# A minibinder against the Cystobacterineae MXAN-0049 immunity protein

The site on this MXAN-0049 immunity protein domain-containing protein posed a mixed chemical problem. It combined aromatic side chains, polar backbone groups and charges of both signs, so a partner had to cover greasy surfaces while satisfying their polar neighbours.

Target sequence: MSADNRKFWILDTVSNPGAVIEQVPAGTPSKWRFFKGKSLASEFPAGATVKFSEDFPKQRKLFDFVANTLSLLIVSRKVRDILDAVGVDGCEYMPVGVRDHKDKLVGPGYFIVHPLGGEDGVDMEKSVYDKDPFDEKQIHLIHKLVLKKEAISPNVRLFRFKTLMRHYVVDQTVAEALQKGGVSGFRLLETEGWNGSYMNLE

Starting binder, 78 residues: MTEFQKKLTDSLIKIFKKYRKDPDSHIVYFPPADYAQRKSDNVSEDDKKHVDKLEEKIREYNRNPGMSEEEFIRRLRE

Computed backbone of the complex, before any changes:
């Protein structure tokens, strides 16, 4: 019997009053490919930019974690430096510039963080979830997350679950480093019993 | 509406209802285009057009903060 005391957190972005991105850079691979866990860096366009969405014209603050409708993790260089310092491995960092509503480059040193692979760490028998309508082996909506920690690689610090590839997970070391780092635009949600929302009982 | 279109619309409505109370949520993220790309070998041109329409309806909701939940859902089901 293994005593696995690792604690994990759902890493989520917050938008209000921060800017929101709705489109990937021109020339990127299809959006689906960001959720397969396969390498994309060599196919990502040089000089890529993203732009504040015109659908959120009053949301103009550039956070360190940039909100988006794409399920991407878009971060400042400050966040990247924190992740590197605590030894996050297995991610590709694809440079992007962030332009405001007027096309001004307001975020020249941002990155899409793309975790490679994926962990089998969801206990699919004990978790409560709706099946994906197009792939019964995938989770559409999680109602009660139960981890299978023994299935999570021993040294992974930032990752996604193979059956829940739209949500980013960090270990306690990363969680603490982000909280101490004074970075904006993120929240951490407990994985144990997570019901898929930002509030445990809503 | 084809079976694909109904399943996609229903699944989007479930996501919306689950996350609609989160003021910082990207509730209408759910990417109809992502499903079409994931299933591209089995998705008709009409289904791809339906995906485009759903994405535009999501954008319209995001642009119109006064649109009611009931109106948004009604538009998704058109």
């Amino acid at each position: 019997m293994s005593a696995d005391n690792r604690k994990f957190w759902i890493l989520d972005t917050v938008s209000n009053p921060g800017a929101v991105i709705e489109q990937v850079p021109a020339g990127t691979p299809s959006k689906w490919r960001f959720f397969k866990g396969k390498s994309l860096a060599s196919e990502f366009p040089a000089g890529a930019t993203v732009k504040f969405s015109e659908d959120f014209p009053k949301q103009r603050k550039l956070f360190d974690f940039v909100a988006n409708t794409l399920s991407l993790l878009i971060v400042s260089r400050k966040v990247r430096d924190i992740l590197d310092a605590v030894g996050v491995d297995g991610c590709e960092y694809m440079p992007v510039g962030v332009r405001d509503h007027k096309d001004k480059l307001v975020g020249p040193g941002y990155f899409i963080v793309h975790p490679l692979g994926g962990e089998d760490g969801v206990d699919m028998e004990k978790s409560v979830y709706d099946k994906d309508p197009f792939d019964e082996k995938q989770i559409h909506l999680i109602h009660k997350l139960v981890l299978k920690k023994e299935a999570i690689s021993p040294n992974v610090r930032l990752f996604r679950f193979k059956t829940l590839m739209r949500h980013y997970v960090v270990d306690q070391t990363v969680a603490e480093a982000l909280q101490k780092g004074g970075v904006s635009g993120f929240r951490l949600l407990e994985t144990e019993g997570w019901n898929g929302s930002y509030m445990n009982l809503e | 509406m084809t079976e694909f279109q109904k399943k996609l619309t229903d699944s989007l409505i479930k996501i919306f209802k689950k996350y609609r109370k989160d003021p910082d949520s990207h509730i209408v993220y759910f990417p109809p285009a992502d499903y079409a790309q994931r299933k591209s070998d089995n998705v008709s041109e009409d289904d791809k057009k339906h995906v485009d329409k759903l994405e535009e309806k999501i954008r319209e909701y995001n642009r119109n903060p006064g649109m009611s939940e009931e109106e948004f859902i009604r538009r998704l089901r058109e």

All structures and binding outcomes here were computed, and none was measured experimentally. Each design was made from, and compared with, the best so far, called the reference.

## D22F

With D22F in the sequence, predicted affinity was lower. The binder's loop aspartate had formed a salt bridge with target R187 and lain against Y198. The variant could not be placed reliably, perhaps because phenylalanine offered the arginine no countercharge.

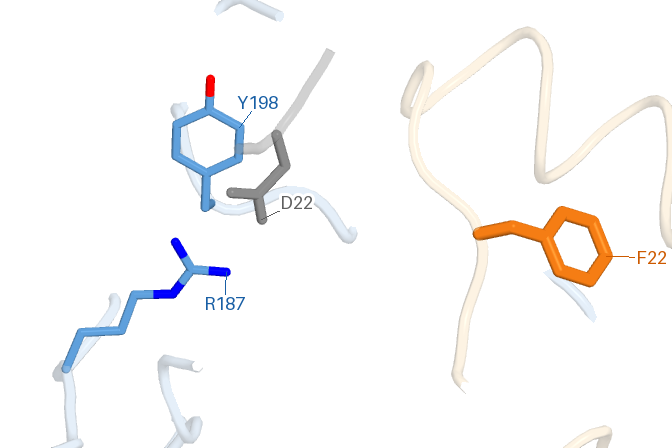
D22F overlaid on the reference pose near target R187 and Y198, with the old side chain gray, the new one orange and target residues blue. In every panel, a dashed line is a polar contact in that particular model; the discussion ignores those that don't recur across predictions.

## K18R

With K18R, computed affinity stayed about where it was. In the binder's first helix, arginine preserved lysine's hydrogen bonds to target H143 and the backbone of I142 and N195, while trading packing on L141 and G196 for S197. Either donor apparently served, and lysine stayed.

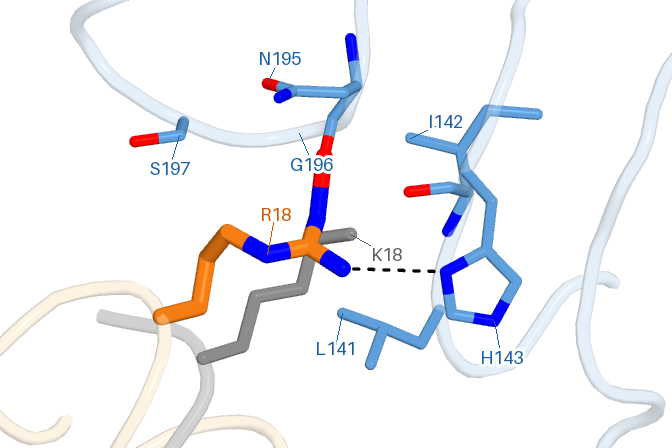
K18R among target L141, I142, H143, N195, G196 and S197.

## Y35F

The modelled association seemed to hold with Y35F. Tyrosine in the binder's second helix had rested on target F134, whereas phenylalanine found no lasting partner. That contact appeared dispensable, though the substitution was not kept.

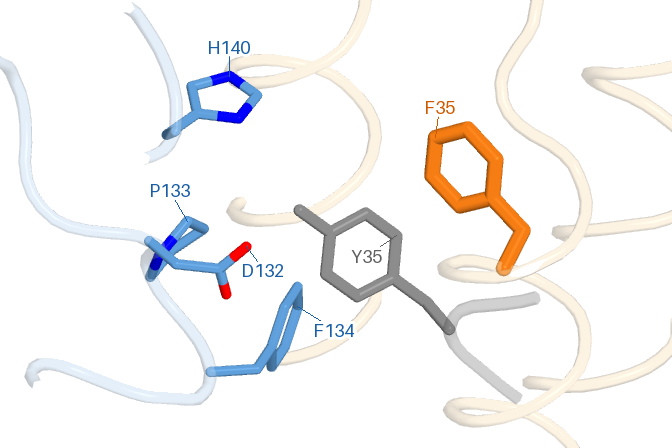
Y35F near target D132, P133, F134 and H140.

## Y19R

The predicted change in binding for Y19R was negligible. The loop tyrosine had touched target G196 and S197 and hydrogen-bonded to the G196 backbone; arginine instead approached the like-charged R187. A new backbone hydrogen bond between binder D24 and target S15 may have compensated. Tyrosine was retained.

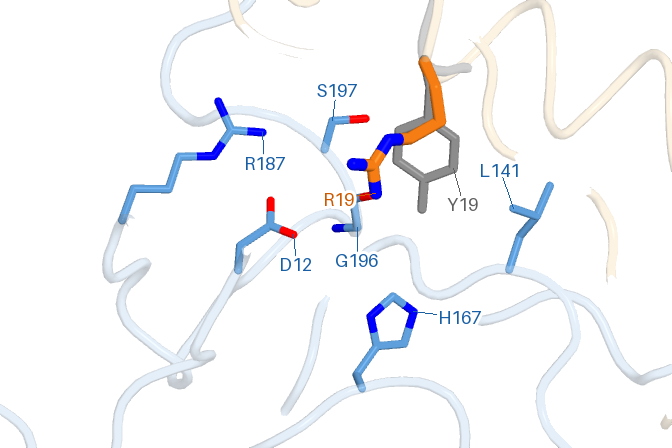
Y19R near target D12, L141, H167, R187, G196 and S197.

## R38I

Once R38I was introduced, expected affinity was far lower. The second-helix arginine had lain against target W32 and paired with D132, despite the nearby positive R166. Isoleucine left the binding arrangement uncertain, suggesting a need for length or charge.

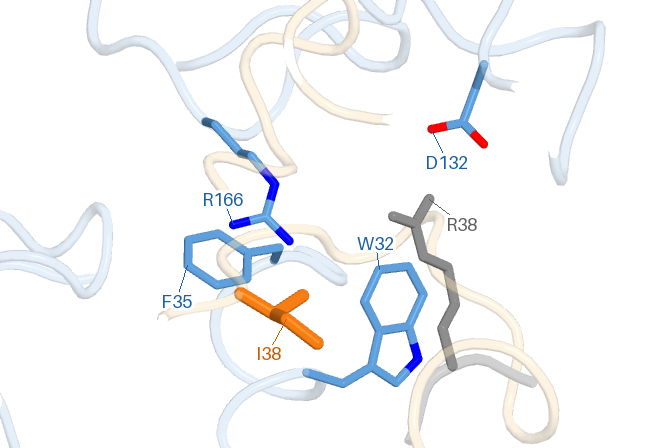
R38I overlaid on the reference pose near target W32, F35, D132 and R166.

## F4S

With F4S, predicted affinity fell steeply. Phenylalanine in the binder's first helix had packed against target F134, and no dependable complex emerged with serine. A small polar group probably could not cover that ring.

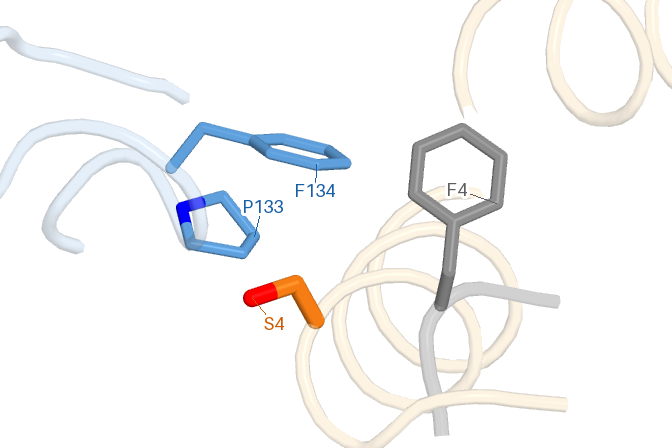
F4S beside target P133 and F134.

## R63M

The computed association deteriorated with R63M. Methionine in the third helix still touched target D55 but could not keep arginine's salt bridge. The contacts of binder S11 with target H140 and binder N62 with target F56 also disappeared. Packing alone seemed insufficient here.

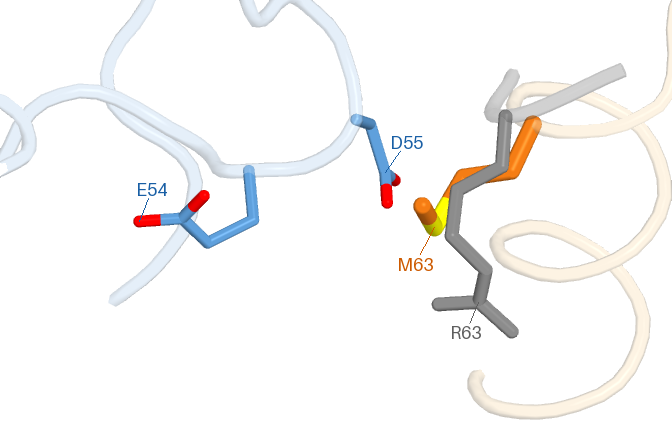
R63M beside target E54 and D55.

## S11D

For S11D, the predicted change was a large decrease in binding. This first-helix serine had made a backbone hydrogen bond with target H140, and the variant had no well-defined placement. A larger, charged group may have been hard to accommodate so close to the target.

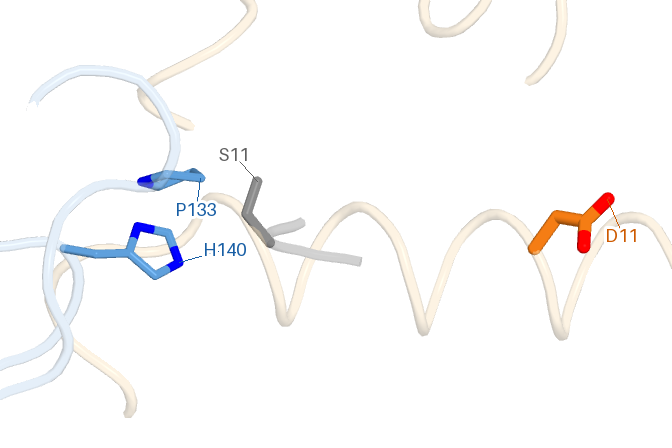
S11D overlaid on the reference pose near target P133 and H140.

## Q37L

With Q37L in place, predicted affinity was higher, and this design became the reference. Glutamine in the second helix had hydrogen-bonded to the backbone of target K31 and W32, yet leucine made no persistent contact.

Its neighbours changed partners: binder Y35 left target F134 to hydrogen-bond with D135, A36 settled against F134, and R38 lost its salt bridge to D132. The benefit was plausibly indirect, with helix-favouring leucine helping to reseat this segment.

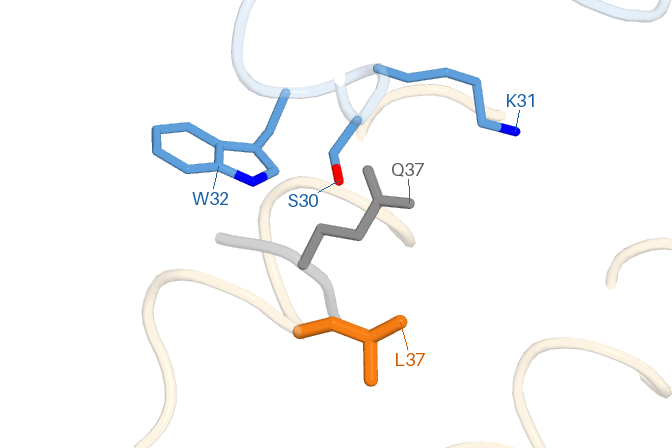
Q37L near target S30, K31 and W32.

## P23V/R59V

With P23V/R59V, modelled affinity dropped sharply. The binder's loop proline had touched target M199, and its third-helix arginine had bridged E22 and D55. No trustworthy structure resulted. Losing both salt bridges was a likely cause, but neither substitution was tested alone.

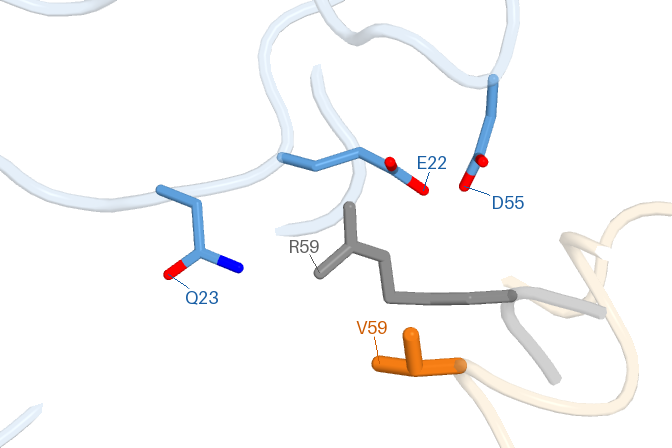
R59V near target E22, Q23 and D55.

## K18H/P23D

The predicted association improved with K18H/P23D, and both substitutions joined the reference. Histidine kept the hydrogen bonds to the target's I142 and N195 backbone and the packing on L141, and now lay against H143 instead of hydrogen-bonding to it. Aspartate gave up proline's contact with M199 without a steady replacement.

Binder S11 gained a hydrogen bond to target H140, Y19 switched from the G196 backbone to that of H140, and K14 reached L141. A closer fit along this strand may explain the gain, which could not be assigned to either substitution.

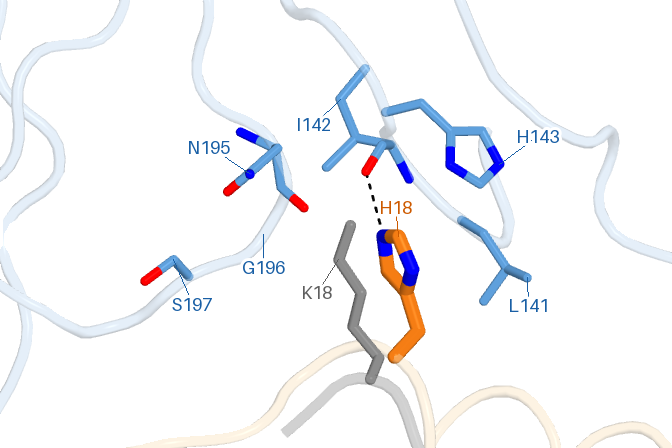
K18H among target L141, I142, H143, N195, G196 and S197.

## R63N

The computed effect of R63N was a large loss of binding. Arginine had both packed and paired with target D55, whereas asparagine gave no convincing complex. Together with the methionine result, this suggested that both charge and reach mattered.

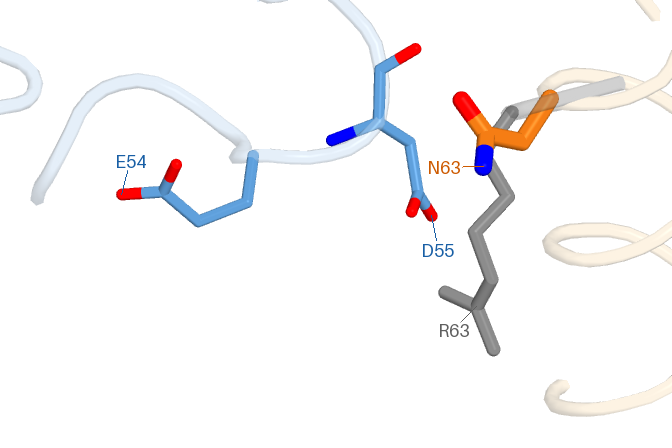
R63N beside target E54 and D55.

## H18M/P32E

Once H18M/P32E was present, predicted affinity was much lower. Methionine retained packing on target L141 but lost the H143 contact and the hydrogen bonds to I142 and N195. Glutamate kept the loop proline's contact with target R166 and added a salt bridge, but the binder shifted, and its K7 and Y19 lost hydrogen bonds to the target backbone. Removing the donor at position 18 may have hurt, as may freeing the loop from proline's constraint.

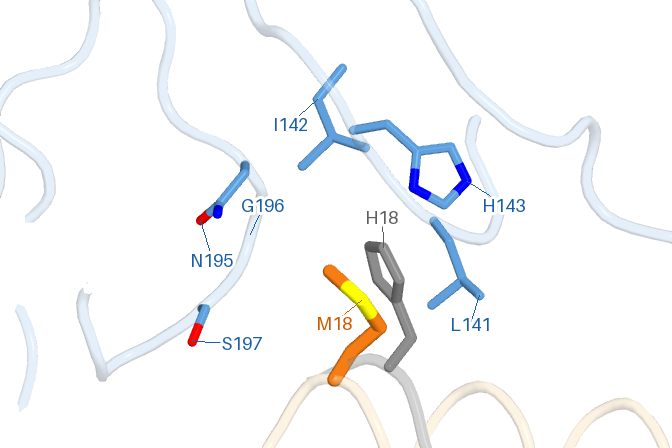
H18M among target L141, I142, H143, N195, G196 and S197.

## R38K

With R38K, computed affinity rose, and lysine was carried forward. It packed against target W32 just as arginine had in the reference. Elsewhere, binder I27 gained contact with target S15, and Y35 hydrogen-bonded to K36. Given isoleucine's earlier result, a long cationic chain seemed suited to the tryptophan, although its own contacts did not explain lysine's advantage.

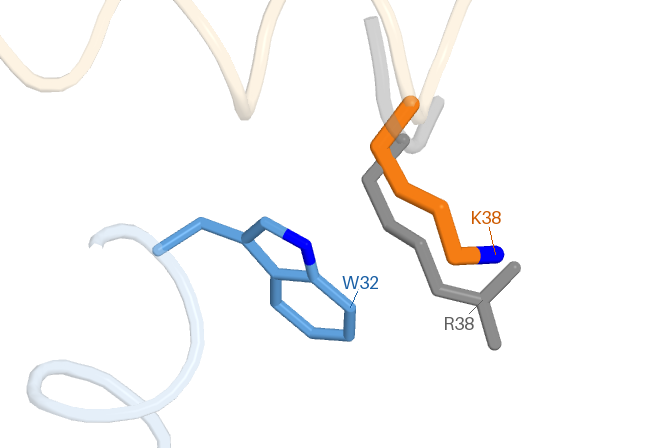
R38K beside target W32.

## L37N

The modelled association weakened greatly with L37N. Leucine had lacked a steady partner, and asparagine only grazed target K36. Binder I27 lost contact with target S15, as did P32 with R166. Asparagine favours helices less than glutamine or leucine, so an effect on binder shape would fit all three variants.

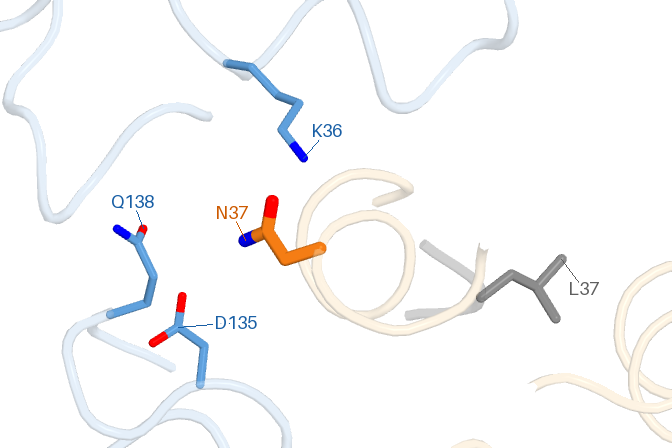
L37N near target K36, D135 and Q138, with the earlier binder overlaid on the new pose.

## H26E/D34E

For H26E/D34E, the prediction was a large decrease in binding. The loop histidine had only brushed target F56, while E26 hydrogen-bonded to S15 and touched M199. In the second helix, D34 had packed on target K31 and W32 and bonded to both backbones; E34 kept only the K31 bond and W32 packing.

Binder S11, K14 and Y19 also lost interactions with target H140. These losses may have outweighed new contacts, including a salt bridge from binder K14 to target D130, but the two substitutions' effects could not be separated.

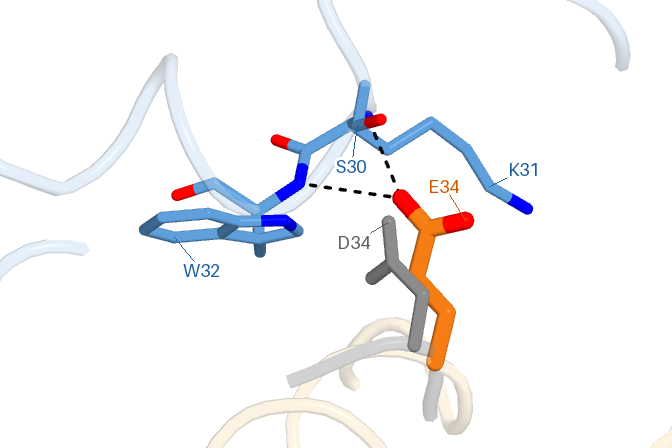
D34E near target S30, K31 and W32.

## The resulting binder

The best design carried K18H/P23D/Q37L/R38K. Its predicted binding was far better than that of the start, and its interface was modelled with confidence.

Final sequence: MTEFQKKLTDSLIKIFKHYRKDDDSHIVYFPPADYALKKSDNVSEDDKKHVDKLEEKIREYNRNPGMSEEEFIRRLRE

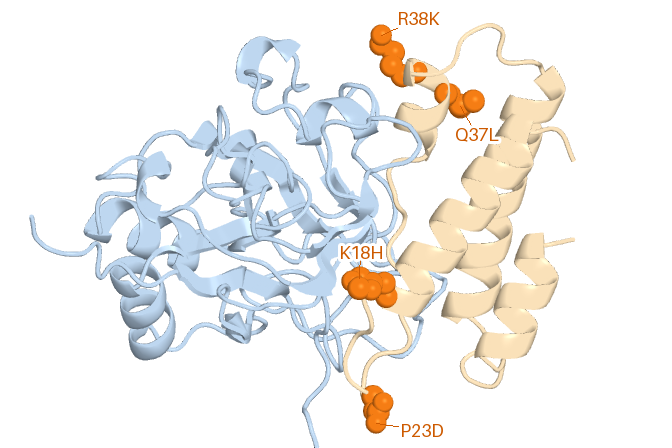
The final complex, with the target pale blue, the binder pale orange and the changed side chains as orange spheres.

## What the target asked of a binder

The predictions favoured a large hydrophobic group at binder position 4 against target F134, a small serine at 11 beside H140, and a hydrogen-bond donor at 18 for the I142 and N195 backbone. Histidine, accompanied by D23, did best there. Binder Y19 packed extensively in the final model, although arginine had been tolerated earlier, as had phenylalanine at 35.

Complementary charges were favoured too: binder D22 opposite target R187, R63 against D55 and, on less direct evidence, R59 between E22 and D55. In the second helix, the preferred residues were lysine at 38 against target W32 and leucine at 37, which probably acted through binder shape.

The predictions argued against neutralising those charged positions, putting serine at 4, aspartate at 11 or asparagine at 37, and accepting a new salt bridge at the expense of hydrogen bonds along the target's H140–I142 strand.